A protein surface that mixes greasy side chains with charges poses a double problem: a binder has to cover the hydrophobic part while finding partners for the polar groups that it cuts off from water. The target here, a thioredoxin-like fold domain-containing protein from Bacteroidota, has such a site, with aromatic rings, leucines and methionines lying among lysines and acidic residues.

Target sequence: MKSISSYLLLVLILVINTKGFSQQKTQVKWLTVEQMDKLYTKNPKKILWKVYSKDCHYCHDFEEKVLKIPAIATYINQNYYPVLLDAFDASPVTFAGHTYESKDKMNPMATHLLKGTIKFPTLVFVDEQLKMLNFLQGYYEAPNIEMVLHYFGDNAYKTVSWNDFQTNFAKKK

The starting design is a helical minibinder of 74 residues: MRREKARALLDEFREKYGKDESAYETMLSLIDQPDFENVESEHYRRFVFRLSFFAFANGVDLSDAAREIRERLA

Modelled complex:
């Protein structure tokens, strides 16, 4: 009686532990434009756009080496609505019952986020009122991205210059 | 009053950027909600958001679109 129950309990514990080991690590929970629409209208947050292309080597490295750092991914997920756009996905995009057709073989939503320069990855920071705050084109190292994320996400940009923020942010780390 | 401004603005967008009856009816349903006159309501925010992105998809800077739409509805 006890011996059979002990084996069943041991096997159950091993199965539970195996499932725990397979859990995915924290990463940015990228949204579509339609998913962001539903979330933003109920609870406005800043929007972080990432525009990439599938053939972009720097985009892959940026995602793997910078955006998968747990502190960065967690901060993005908590303080922004992160939206991912493939710049050259010419598929029509349906949003709010309207189908947006590609122009020039580009993603209908991506064209103006690139500011006339085809460069990847591009990050675009948009505030809760849809004002564009800043955009970054190219690969940036994790410490720089973390500072920029906090500068906008903590609302520091409303009262503190970038130079003062960088100085103070470095002291706190 | 905000409803009438919003309806006029939506009609301008249809004329300028082309007609889509499904999108138009969706946007009208937001305007008709009782709380639309409140700028903090979900329906007002959704109207501004969707109309801004419609303009953006048609080549208008997103910041300019959102600002101009809010000003027209003020």
């Amino acid at each position: 009686m006890k011996s059979i129950s002990s084996y069943l309990l041991l096997v159950l514990i091993l199965v539970i532990n195996t499932k725990g080991f397979s859990q995915q690590k924290t990463q940015v929970k990228w949204l579509t434009v339609e998913q962001m629409d539903k979330l933003y209208t109920k609870n406005p947050k800043k929007i972080l756009w990432k525009v990439y292309s599938k053939d972009c080597h720097y985009c892959h490295d940026f995602e793997e080496k910078v955006l998968k750092i747990p502190a960065i991914a967690t901060y993005i997920n908590q303080n922004y609505y992160p939206v991912l756009l493939d710049a050259f996905d010419a598929s029509p995009v349906t949003f709010a019952g309207h189908t947006y057709e590609s122009k020039d073989k580009m993603n209908p939503m991506a064209t103006h986020l690139l500011k006339g320069t085809i460069k990847f990855p591009t990050l675009v920071f948009v505030d809760e009122q849809l004002k564009m705050l800043n955009f970054l084109q190219g690969y940036y190292e994790a410490p720089n991205i973390e500072m920029v994320l906090h500068y906008f996400g903590d609302n520091a940009y409303k009262t503190v210059s970038w130079n003062d923020f960088q100085t103070n942010f470095a002291k706190k780390k | 009053m905000r409803r009438e401004k919003a309806r006029a603005l939506l009609d301008e967008f249809r004329e300028k950027y082309g007609k889509d009856e499904s999108a138009y009816e969706t946007m009208l349903s937001l305007i008709d909600q009782p709380d639309f006159e409140n700028v903090e309501s979900e329906h007002y925010r959704r109207f501004v958001f969707r109309l801004s992105f419609f303009a953006f998809a048609n080549g208008v800077d997103l910041s300019d679109a959102a600002r101009e739409i809010r000003e027209r509805l003020a």

All structures and binding outcomes described here are computer predictions, with no measurement behind them. Each design is made from, and compared with, the best one so far, called the reference.

The first design, D20S+R46N, is predicted to impair binding. In the starting binder, loop residue Asp20 hydrogen-bonds to the target's His98, and Arg46 on helix 3 does the same with the target's Thr41. The shorter replacements may fail to reach these partners, but the variant cannot be placed reliably on the target, and neither replacement can be blamed alone.

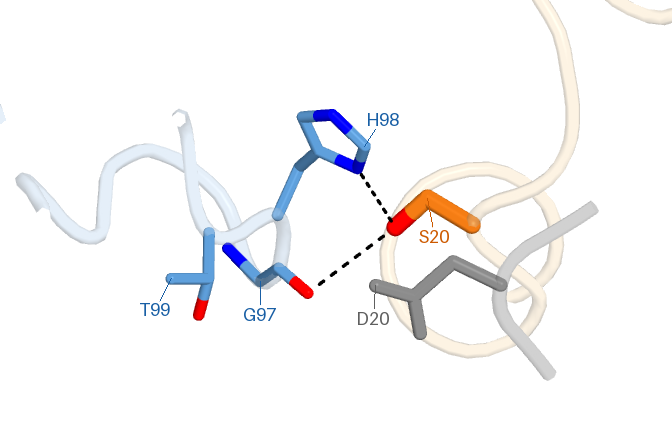
D20S near the target's Gly97, His98 and Thr99, with the old side chain gray, the new one orange and target residues blue. Dashes in these pictures mark polar contacts in a single prediction; some don't hold up in repeat predictions, and the text doesn't count them.

R45N also impairs predicted binding. From helix 3, the binder's Arg45 hydrogen-bonds to the target backbone at Thr41 and Lys42 and rests against Pro44. Asparagine can donate hydrogen bonds too, but probably lacks the reach, although its position in the complex is uncertain.

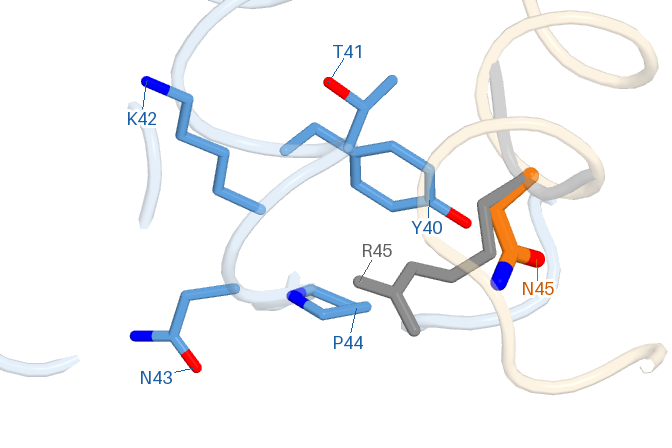
R45N, laid onto the earlier design's pose, beside the target's Thr41, Lys42 and Pro44.

With E42D, binding is expected to suffer. Glu42, also on binder helix 3, lies against the target's Thr41 and Lys42. Aspartate keeps the charge and drops a methylene, which suggests that length matters here, or that the helix tolerates aspartate less well. There is no dependable structure to distinguish these ideas.

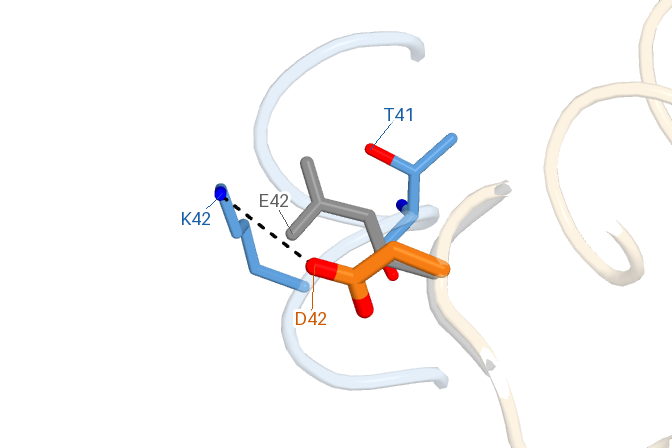
E42D alongside the target's Thr41 and Lys42.

R45K is predicted to impair binding. Lysine preserves the positive charge of the binder's Arg45, but lacks the flat guanidinium group that can bridge neighbouring backbone carbonyls, such as those of the target's Thr41 and Lys42. The new contacts are unresolved, but charge alone appears insufficient.

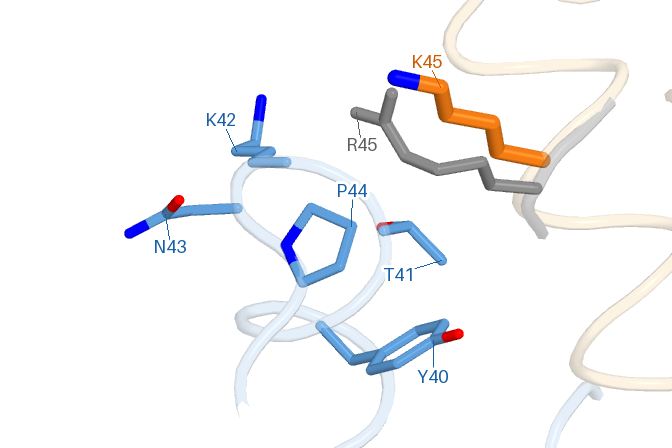
R45K with the target segment from Tyr40 to Pro44.

For R45Q, the prediction is again impaired binding, with no trustworthy bound arrangement. Glutamine reaches further than asparagine, yet is neutral and still shorter than arginine. Together, these replacements suggest that this stretch of target backbone favors arginine's combination of length, charge and hydrogen-bond geometry.

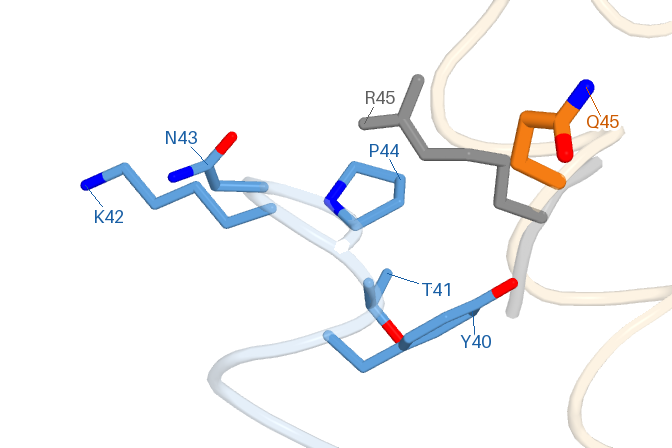
R45Q next to the target's Thr41, Lys42 and Pro44.

E42R+F56Y impairs binding in the model. The first replacement reverses a binder charge beside the target's Lys42, possibly causing repulsion. The second adds a hydroxyl to Phe56 on helix 3, whose ring meets the target's His112, Leu113 and Met132. Either could be responsible, and the modelled complex is too uncertain to say which. The starting design remains the reference.

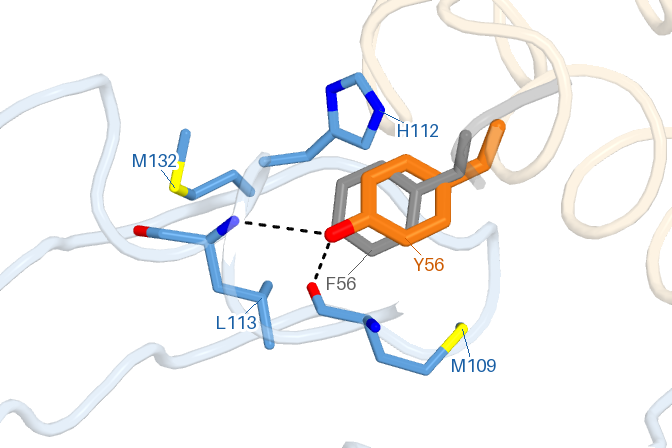
F56Y among the target's Met109, His112, Leu113 and Met132.

A23L is predicted to improve binding. Ala23 on binder helix 2 touches the target's His98; leucine keeps that contact, and its backbone now hydrogen-bonds to the backbone of the target's Gly97. The binder's Ser22 also bonds to the Gly97 backbone, and the backbone of its Phe56 gains a bond to the target's His112, while its Arg50 loses touch with the target's Phe95. Since a leucine side chain cannot hydrogen-bond, it may help by settling the binder into a slightly different seat. This design becomes the reference.

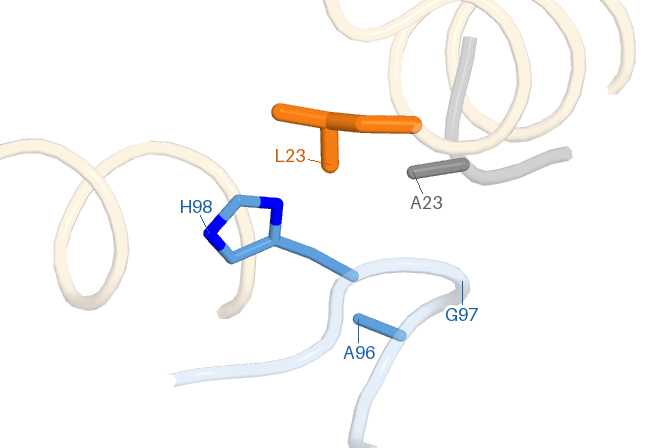
A23L beside the target's Ala96, Gly97 and His98.

E40K+F49L improves predicted binding further. Binder position 40 sits in a loop and makes no lasting contact with the target as either glutamate or lysine. On helix 3, Phe49 lies against the target's Met36, Asp37, Tyr40, Thr41 and Leu130, whereas leucine keeps only Asp37, Tyr40 and Leu130. A smaller hydrophobic group may fit more comfortably despite touching less, though this design cannot separate that from the change in charge. Both replacements are carried forward.

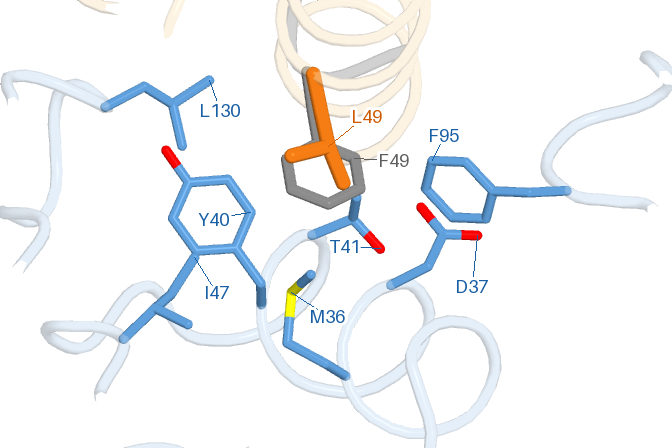
F49L with target residues including Met36, Asp37, Tyr40, Thr41 and Leu130.

A57D+R70Y is predicted to impair binding severely. Ala57 on binder helix 3 nestles against the target's Tyr100, with its backbone bonded to His112. Arg70 on binder helix 4 hydrogen-bonds to both the side chain and the backbone of the target's Gln129. Aspartate would plausibly bury a charge against an aromatic ring, and tyrosine is unlikely to reproduce arginine's bonds. No credible complex emerges, and the damage cannot be apportioned.

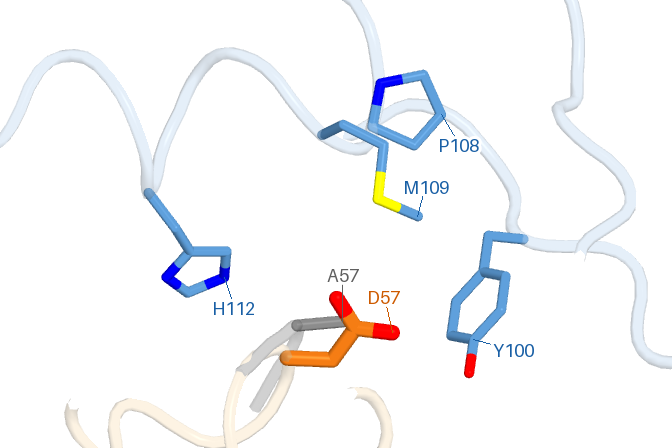
A57D near the target's Tyr100, Pro108, Met109 and His112.

F56Y, now on its own, impairs modelled binding. The binder's tyrosine gains hydrogen bonds to the target backbone at Met109, His112 and Leu113, but gives up phenylalanine's nonpolar contact with Leu113 and Met132. The binder also loses the bond from its Ala57 backbone to the target's His112, and the contact of its Leu62 with Met132. The new hydrogen bonds apparently do not repay these losses and the cost of stripping water from a hydroxyl.

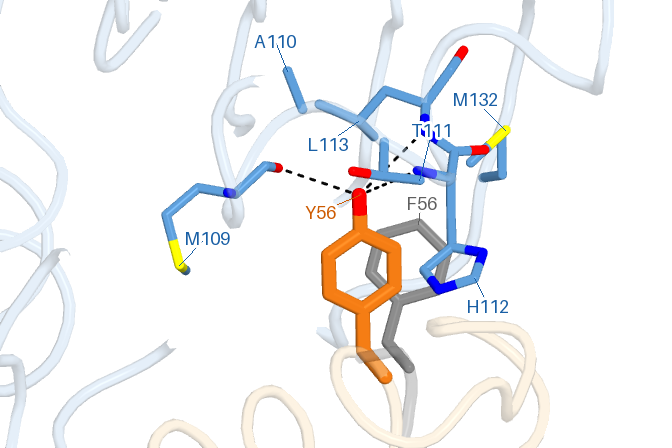
F56Y with the target's Met109 through Leu113, and Met132.

With L49F+F56M, predicted binding is greatly impaired. The restored binder Phe49 regains the target's Met36 and Thr41, while Met56 stays against the target's His112 and Leu113 but lacks the contact with Met132. These contacts alone do not explain so large a drop or show which replacement causes it. The reference is unchanged.

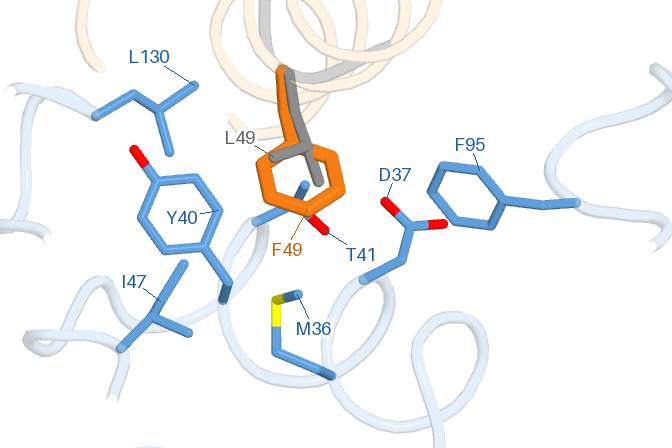
L49F amid the target's Met36, Asp37, Tyr40, Thr41 and Leu130.

R45A is expected to impair binding sharply. The binder's alanine still touches the target's Thr41, but the hydrogen bonds to the Thr41 and Lys42 backbone vanish, along with the contact to Pro44. This supports the reading that Arg45 anchors this edge of the interface, a role that asparagine, lysine and glutamine also seem unable to fill.

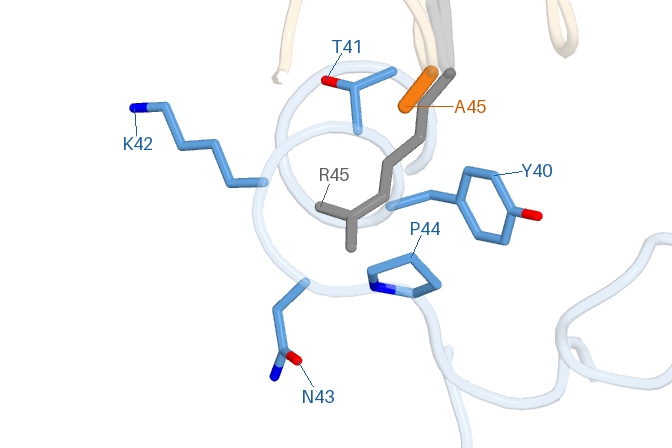
R45A facing the target's Thr41, Lys42 and Pro44.

F53Y impairs computed binding. On binder helix 3, both rings lie against the target's Trp49 and Phe95, so the contacts offer no explanation. One reasonable inference is that the added hydroxyl enters a hydrophobic environment where it finds no partner.

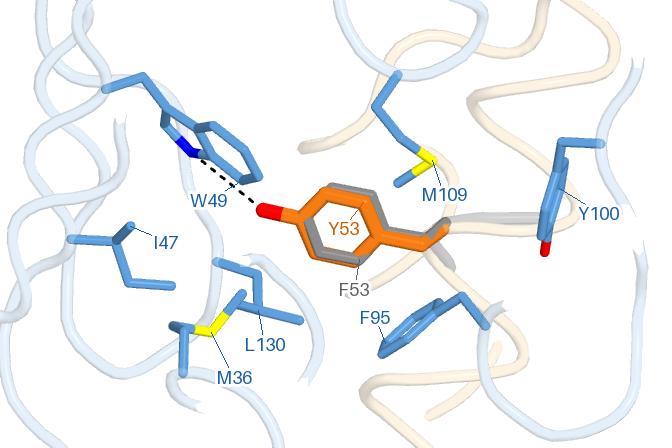
F53Y surrounded by target residues including Met36, Trp49, Phe95 and Tyr100.

For L49H, the model predicts heavily impaired binding and cannot settle how the proteins meet. The binder's Leu49 covers the target's Asp37, Tyr40 and Leu130. Histidine substitutes a rigid, polar ring, which probably suits the nonpolar surfaces of Tyr40 and Leu130 poorly, even with Asp37 nearby.

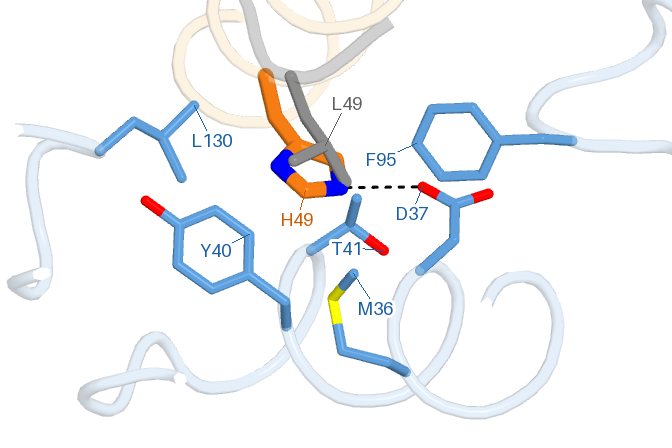
L49H near the target's Asp37, Tyr40, Phe95 and Leu130.

F56M, now on its own, is predicted to improve binding, and the design becomes the reference. The binder's methionine retains the backbone hydrogen bond to the target's His112 and stays against His112 and Leu113, though not Met132. Elsewhere, the binder's Arg46 gains a salt bridge to the target's Asp37. A flexible, nonpolar chain may follow this surface better than either aromatic ring. The result also clarifies L49F+F56M, which differs only at position 49: with Met56 present, leucine there is strongly favored over phenylalanine.

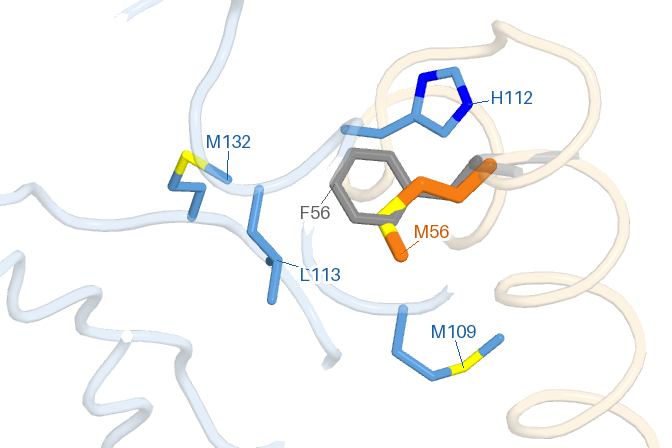
F56M beside the target's Met109, His112, Leu113 and Met132.

The best design overall carries A23L+E40K+F49L+F56M. Its predicted binding is greatly improved over the start, and its interface is modelled with confidence.

Final sequence: MRREKARALLDEFREKYGKDESLYETMLSLIDQPDFENVKSEHYRRFVLRLSFFAMANGVDLSDAAREIRERLA

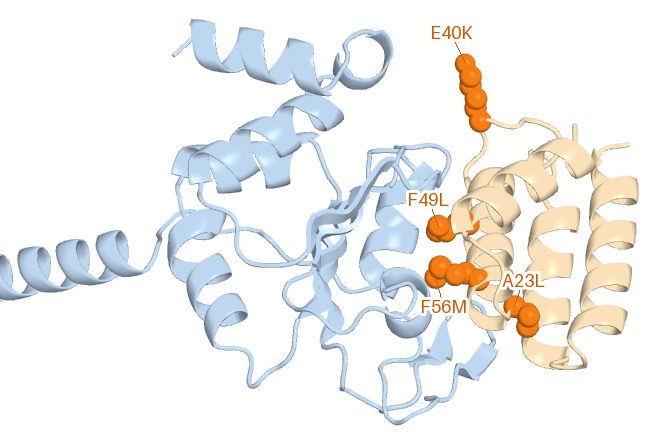
The whole final complex, with the target pale blue, the binder pale orange and the side chains that differ from the start as orange spheres.

Against this target, the predictions favor a binder whose helix 3 presents a closely fitted nonpolar face: leucine at 49 against the target's Tyr40 and Leu130, phenylalanine at 53 against Trp49 and Phe95, and methionine at 56 against His112 and Leu113. Beside this face, they favor leucine at binder position 23 by the target's Gly97 and His98, glutamate over aspartate at binder position 42, and especially the binder's Arg45, which grips the target backbone at Thr41 and Lys42. The binder's Asp20, Arg46, Ala57 and Arg70 look worth keeping, though they are tested only in pairs. The predictions argue against shortening position 45, placing phenylalanine or histidine at 49, and adding a hydroxyl to a ring at 53 or 56, even where it brings new hydrogen bonds.